# Substitutions in an antibody Fv against a KaiB domain protein

The target is a KaiB domain protein from Mesorhizobium: MSVSDRSDPGANGLLRLYVAGDAPGARRALENRLRIMEELAGGIEIQIVDVLAHPEEAERAGILATPTLSDESTTPPRRLIGDISNIAQVLDYFGYRKKDSGYDHS

The starting Fv, numbered sequentially along each chain: VH: QVQLQQSGPRLVRPSQTLSLTCAISGDSISNLDVFWSWIRQSPSRGLEWLGRTNSASPGVNDYAVSVKSRITVNPDTSRNQFTLQLNSVTPEDTALYYCARQLIIRGGRAFDYWGQGTLVTVSS VL: QSALTQPASVSGSPGQSITISCTGTSSDGGYYGYFSWYQQHPDKAPKVLLYDASKRPSGVSSRFSGSKSGNTASLTISGLQAEDQADYHCSSRTSKNQWVFGGGTKLTVL

A model of the two together, with the target as the first chain:
Amino acid sequence: MSVSDRSDPGANGLLRLYVAGDAPGARRALENRLRIMEELAGGIEIQIVDVLAHPEEAERAGILATPTLSDESTTPPRRLIGDISNIAQVLDYFGYRKKDSGYDHS
Amino acid sequence: QVQLQQSGPRLVRPSQTLSLTCAISGDSISNLDVFWSWIRQSPSRGLEWLGRTNSASPGVNDYAVSVKSRITVNPDTSRNQFTLQLNSVTPEDTALYYCARQLIIRGGRAFDYWGQGTLVTVSS
Amino acid sequence: QSALTQPASVSGSPGQSITISCTGTSSDGGYYGYFSWYQQHPDKAPKVLLYDASKRPSGVSSRFSGSKSGNTASLTISGLQAEDQADYHCSSRTSKNQWVFGGGTKLTVL
């Protein structure tokens, strides 16, 4: 089994994690990003966007709060604001299903 | 080019703490896309993953069940290195110890760079 | 006992192909299917050969190839050369968020 759908765009905007600086909420989000990425079959990436360093990117995307995990491959984008520590719930929200070899988009 | 340089004592007495250091060059301990792992090798157990750390947050550590009660892996961001501490050692902990970079994604959830190895003997 | 089962040894002659297996269970070793392979020469650290069962890092010869079927990963070495004589280890992640290695396979090139 292999992941084919969520890795197709080459991770160039498939999932983005918007954070602000190195505040405790940002650190926790970055930890959970690592955990989420390890569950995804096929090696999908979650790009980090620091809204303090790149405010124009957050403004363009309409990001109103951080941390925010966003799937930019859908119209409208799907987003989770705040805590992403429940990895299974996050993956379910973005349409990933548990398979024999990790989570995959069904 | 990423290089991992190990240091630490090679002889430890039973019941003491085994401490090793892995210095990183060509990458940062704070790299958000990797973990930093310790692995050991012995004739009886082969290669055995012990634990890992990521310095994006001080609380992101995973430890092997077999050593979880005795192990600590700590990053040291000021010196760009990470350490292994294994408490209450016995002769069963005699092994060749490696540090390694552990990719999470892109490059395949693999241990892609390894230190040179440190043979630690636990003997009275 | 190792969660990943490998044959203890294999052998082949220069120019031949050989295959080394690595078998886990659905709850151990084979759960994620993210097998990786390492080559280890005497007195050297392991060197990664393959990741995600079949992908080669930059600088690894195309003579090394891999595949996965169910809970079994396979490493194939084609065009055997004397320098391929080494120990070969597989590794994977378990369902319990642990990383495990196979017992290793000694390859002898005759």

All structures and effects come from comparing computed models of the interface, not from measurement.

## The VH loops and their surroundings

The first variant combines VH A56I and VH I105G. VH A56 only grazes target R27, while VH I105 rests against target E45. Introducing both substitutions greatly increases predicted affinity, and this variant becomes the template. VH I56 lies against target R27, L30 and E31, and VH G105 lightly touches target M37, G42 and G43. Added nonpolar contact, a less crowded CDR-H3, or both may be responsible.

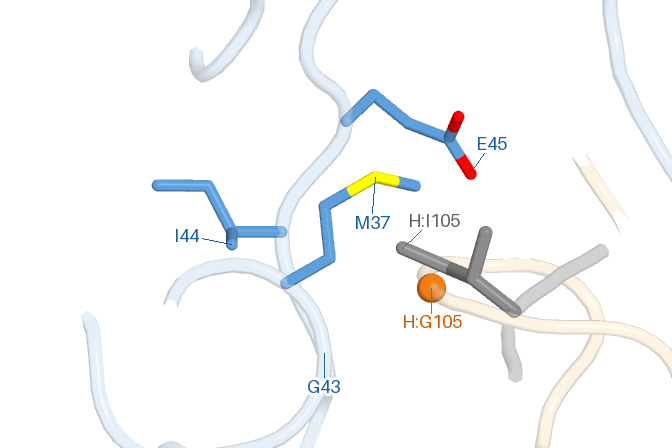
VH I105G near target M37, G43 and E45, with the old side chain gray, the new residue orange and the target blue. These views use one predicted model apiece and draw its polar contacts as dashes; the description keeps to bonds found in a majority of the models.

VH L32I and VH R109K replace a leucine that contacts target I48 and R33 and an arginine that hydrogen-bonds to the backbone of target E38, L40 and A41. Relative to the template, they make the predicted interaction much weaker. No reliable pose emerges to explain why such conservative changes cost so much.

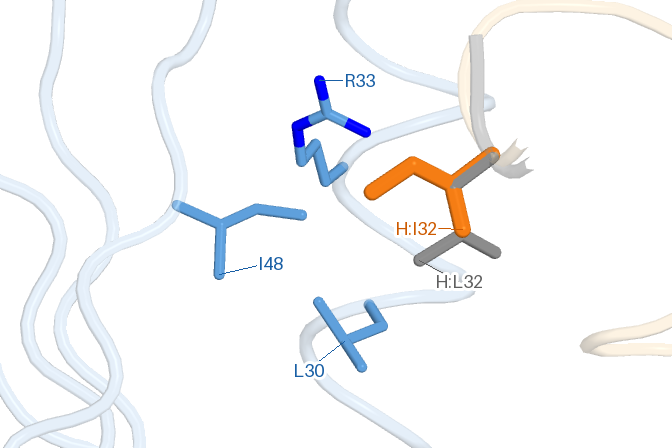
VH L32I beside target L30, R33 and I48.

Next come VH N54R, where asparagine touches target L34, and VL Y51L, at a framework position without steady target contact. Modelled binding drops sharply. The Fv cannot be placed with confidence, so the cause remains open.

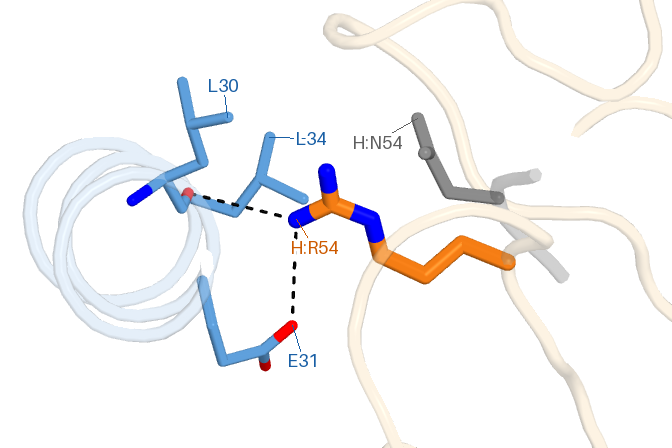
VH N54R beside target L30, E31 and L34.

VH I56S replaces the isoleucine on target R27, L30 and E31, and VH D112F an aspartate with no consistent partner. Applied together, they yield a much looser predicted binder. Lost isoleucine packing is a plausible cause, although the pose is too uncertain to show it.

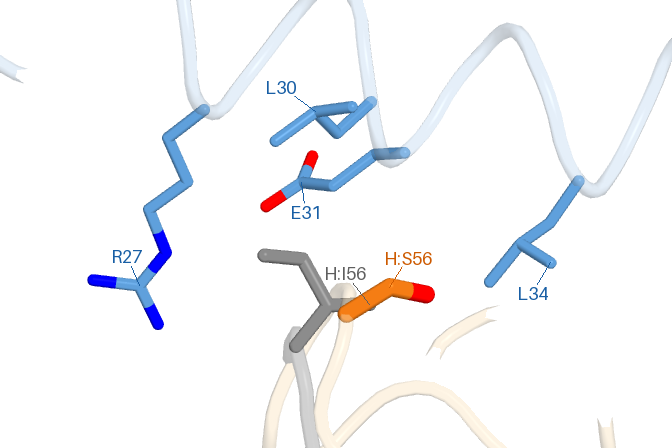
VH I56S, overlaid on the template's pose, with target R27, L30 and E31.

## Around CDR-H2 and CDR-L3

VH V60T alters a valine lying on target E31, and VL N97K an asparagine without steady contact. With these substitutions, the complex is predicted to strengthen, and both join the template. In a shifted pose, VH T60 hydrogen-bonds to target E31 and makes a backbone hydrogen bond with target R35, while VL K97 forms a salt bridge with target E39. Each gives a glutamate a suitable polar partner, so either may contribute.

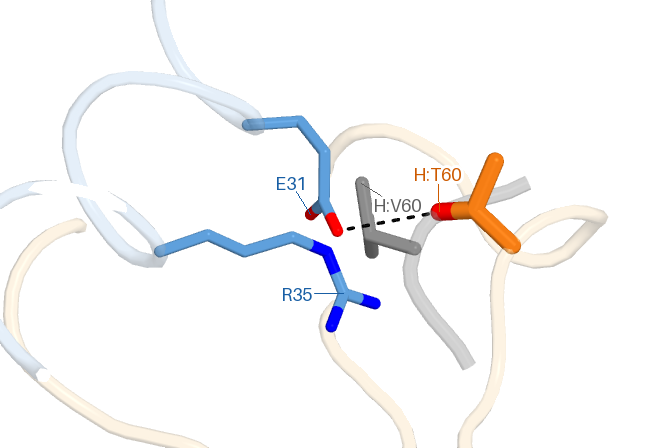
VH V60T with target E31 and R35, the previous binder overlaid on the new pose.

VH V34I and VH R52Y replace a valine that brushes target L34 and an arginine that pairs with target E38, close to target R35. Introducing them greatly decreases predicted affinity. The pose moves, VH I34 has no steady contact, and VH Y52 scarcely reaches target E38. The lost salt bridge probably outweighs any relief from repulsion by target R35.

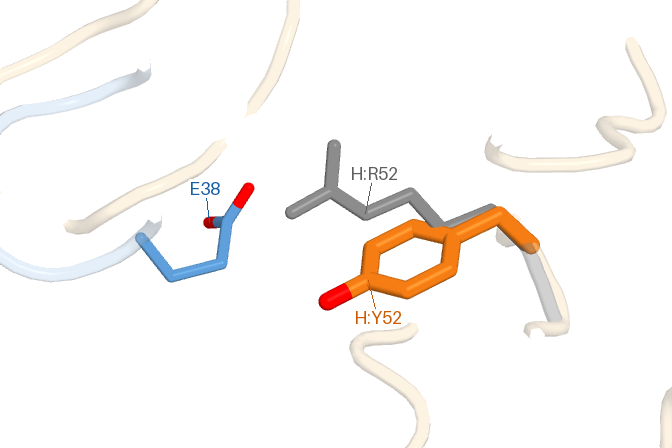
VH R52Y with target E38, the template overlaid on the new pose.

## CDR-H1, CDR-L1 and the third loops

VH L32I, at the contact with target R33 and I48, now accompanies VH R109H, where arginine bonds to the backbone of target E38 and L40. The pair makes the modelled interaction weaker than the template's. VH I32 keeps the leucine's contacts, whereas VH H109 touches target E38 without those hydrogen bonds. Histidine may be too short to make them.

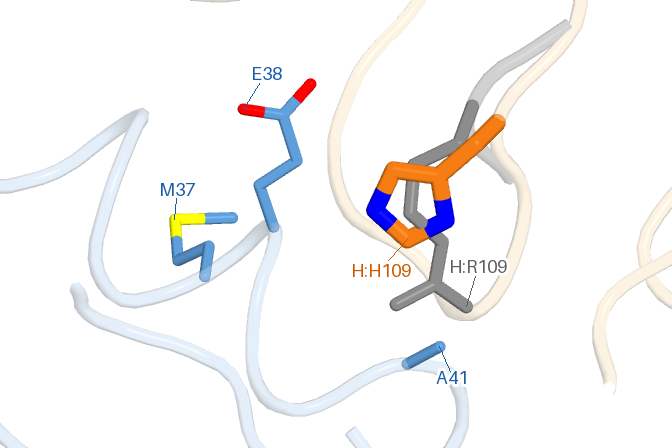
VH R109H with target M37, E38 and A41, the template overlaid on the new pose.

VL Y31R replaces a tyrosine against target K98, and VL R93L an arginine bridging target E38 and E39. Predicted binding falls steeply. The pose shifts, with VL R31 only skimming target G102, D104 and H105. VL L93 still touches target E38 but cannot pair with either glutamate, a likely part of the cost.

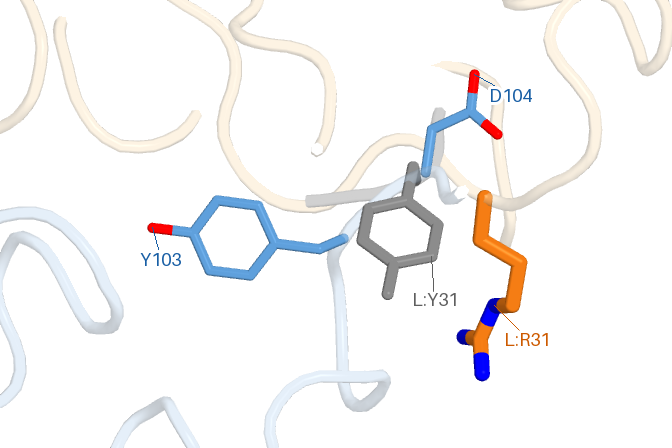
VL Y31R with target Y103 and D104, the template overlaid on the new pose.

VH L32W and VL Y31Q change the residues resting on target I48 and K98, respectively. They yield a binder expected to be much looser. VH W32 keeps the leucine's contacts and adds target L30, but VL Q31 leaves target K98 and barely reaches target D100. That loss, or lost VH contacts with target R27, E31 and R35, may outweigh the extra packing.

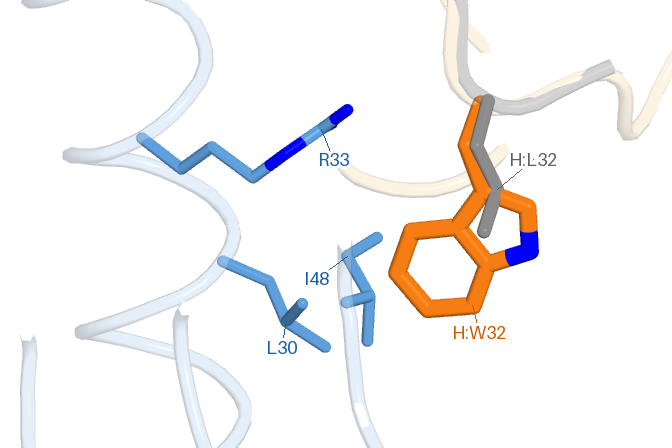
VH L32W with target L30, R33 and I48, the template overlaid on the new pose.

VH R109S and VL Y34F replace two hydrogen-bond donors to the target backbone: arginine at target E38 and L40, and tyrosine at target E38 and E39. Owing to these substitutions, the modelled complex weakens greatly. In an altered pose, VH S109 has no steady partner and VL F34 lies on target A41. Serine probably lacks the reach for these bonds, and phenylalanine lacks the hydroxyl.

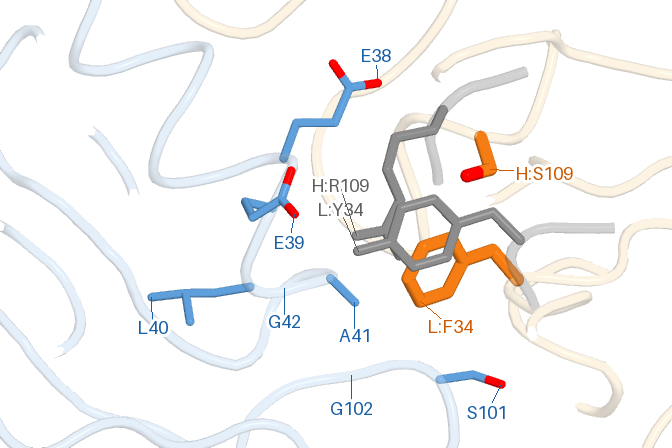
VL Y34F and VH R109S with target E38, E39, L40 and A41.

VH L32I, beside target R33 and I48, is next paired with VH F35K, where the ring lies across target L34 and R35. Introducing them decreases predicted affinity. VH I32 retains target I48 but loses the backbone bond with target R33. VH K35 keeps target L34 and gains a salt bridge with target E31, but repulsion from target R35 may offset this.

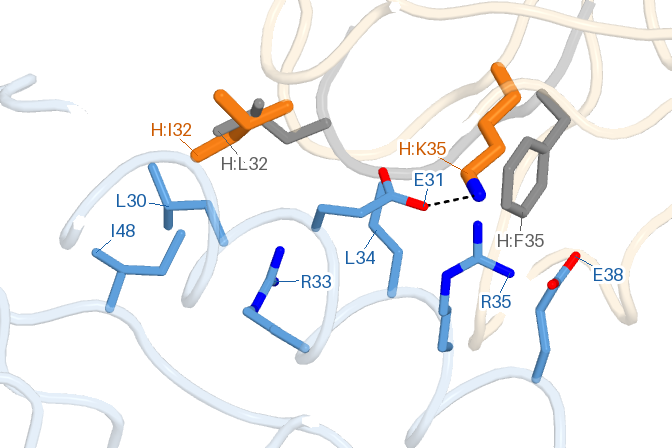
VH L32I and VH F35K with target E31, R33, L34, R35 and I48.

## CDR-H2, CDR-H3 and neighbouring loops

VH S55A changes a serine that grazes target R27, and VH L103I a leucine without steady contact. Relative to the template, they make the predicted interaction stronger, and both are carried forward. The pose shifts, VH A55 makes a backbone hydrogen bond with target R27, and VH I103 meets target V3 and S4. Better seating of either loop could explain the gain.

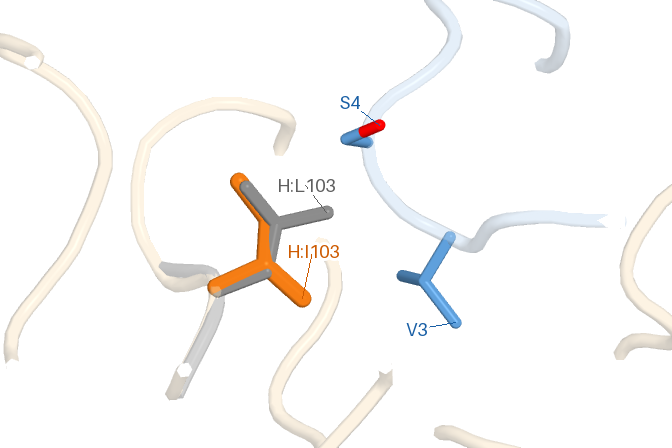
VH L103I with target V3 and S4, the previous binder overlaid on the new pose.

VH I56Y and VH S57D alter neighbours that both touch target E31, the isoleucine also covering target R27 and L30. Modelled binding drops. In a shifted pose, VH Y56 keeps only target R27 and L30. VH D57 forms a salt bridge with target R28, but its charge beside target E31 is probably unfavorable.

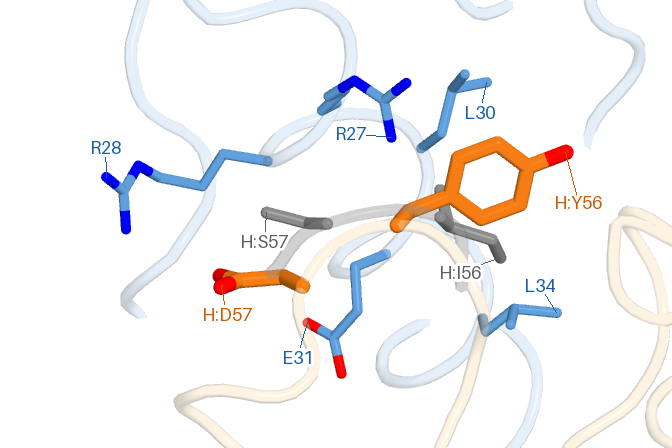
VH I56Y and VH S57D with target R27, R28, L30 and E31.

VH I56T replaces that same isoleucine, and VL Y34G the tyrosine bonded to the backbone of target E38. Together they yield a far looser predicted binder. The Fv moves, VH T56 has no steady contact, and VL G34 merely brushes target S101. Both residues seem too small to maintain the former contacts.

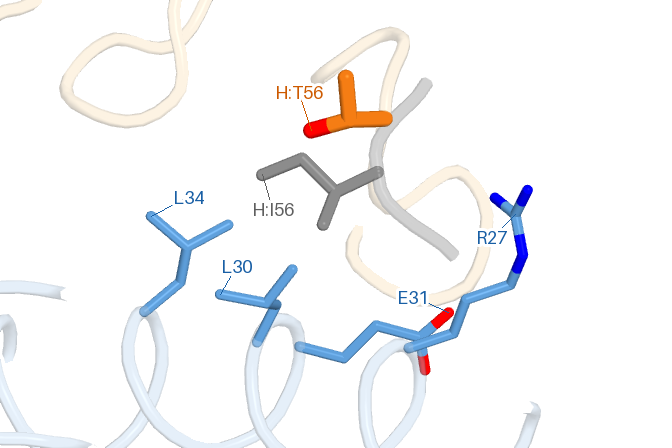
VH I56T beside target R27, L30, E31 and L34.

VH S57D, at the contact with target E31, is combined with VL Y32H, where tyrosine touches and hydrogen-bonds to target E39. Predicted binding drops sharply. Without a dependable pose, charge repulsion and a lost hydrogen bond remain only possible explanations.

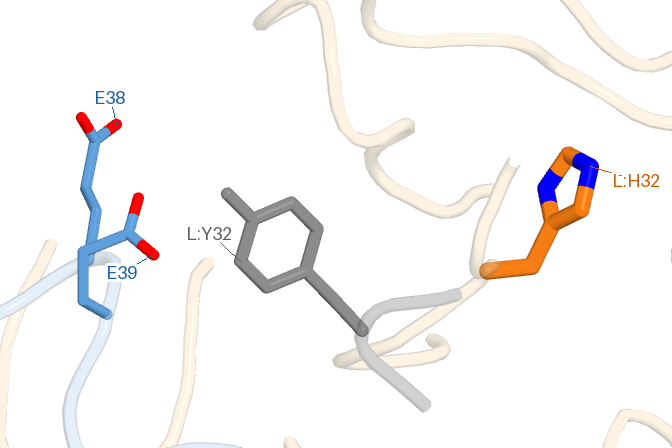
VL Y32H, overlaid on the template's pose, with target E38 and E39.

VH G105I and VH G108F replace one glycine that makes a backbone hydrogen bond with target R33 and another that grazes target V3. With both substitutions, the computed complex weakens greatly. The pose changes, VH I105 trades that bond for contact with target M37, and VH F108 finds no steady partner. The loop may need glycine's small size or flexibility.

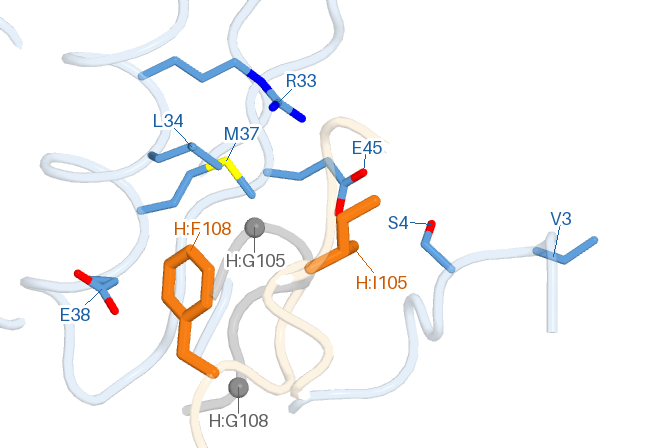
VH G105I and VH G108F with target V3, R33 and M37.

VH L32S replaces the leucine on target L30 and I48, and VH R109S the arginine now bonded to the backbone of target M37 and L40. Introducing the serines greatly decreases predicted affinity. In a shifted pose, VH S32 keeps only a backbone bond with target R33, and VH S109 has no consistent contact. Lost packing and lost reach probably both matter.

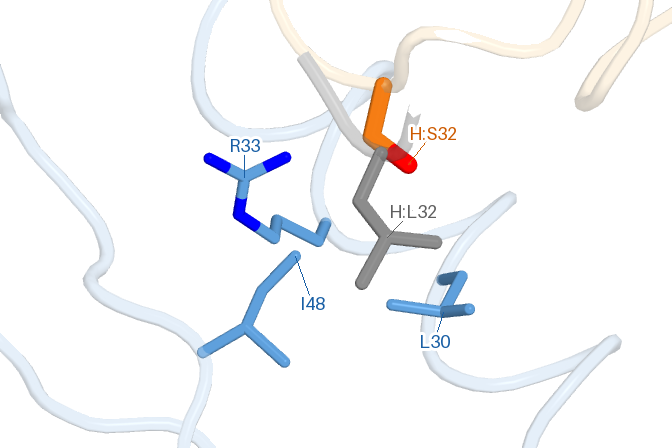
VH L32S beside target L30, R33 and I48.

## The whole interface

The best design carries VH S55A, A56I, V60T, L103I and I105G with VL N97K. Its interface is confidently modelled, and it is predicted to bind much more strongly than the starting Fv.

Its sequence: VH: QVQLQQSGPRLVRPSQTLSLTCAISGDSISNLDVFWSWIRQSPSRGLEWLGRTNAISPGTNDYAVSVKSRITVNPDTSRNQFTLQLNSVTPEDTALYYCARQIIGRGGRAFDYWGQGTLVTVSS VL: QSALTQPASVSGSPGQSITISCTGTSSDGGYYGYFSWYQQHPDKAPKVLLYDASKRPSGVSSRFSGSKSGNTASLTISGLQAEDQADYHCSSRTSKKQWVFGGGTKLTVL

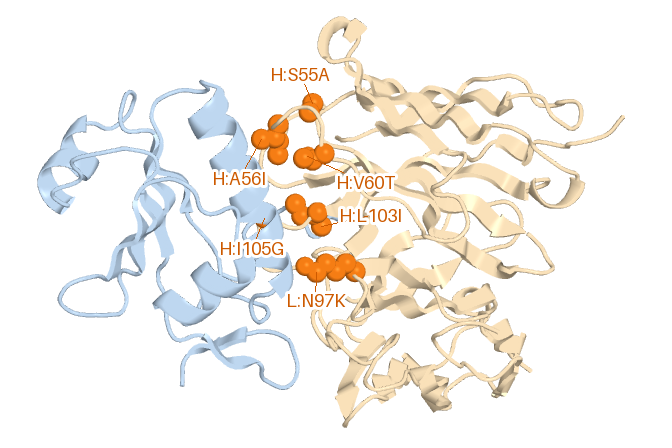
The final complex, with the target pale blue, the binder pale orange and side chains that differ from the start as orange spheres.

Because substitutions come in pairs, preferences at single positions are inferences. Along target R27 to R35 and at target I48, the predictions favor nonpolar packing from VH L32, F35 and I56, with neutral polar VH N54, S57 and T60 around target E31. At target E38 and E39, they favor positive charge from VH R52, VL R93 and VL K97, supported by hydrogen bonds from VL Y32 and Y34. They also favor the long VH R109 for the target backbone near L40, VL Y31 against target K98, VH I103 beside target V3 and S4, and glycine at VH 105 and 108.

The predictions disfavor shortening these side chains, removing the salt bridges to target E38 and E39, and adding bulk at the CDR-H3 glycines. They also argue against charges at VH 35 or 57, where a new salt bridge comes with a like-charged neighbour.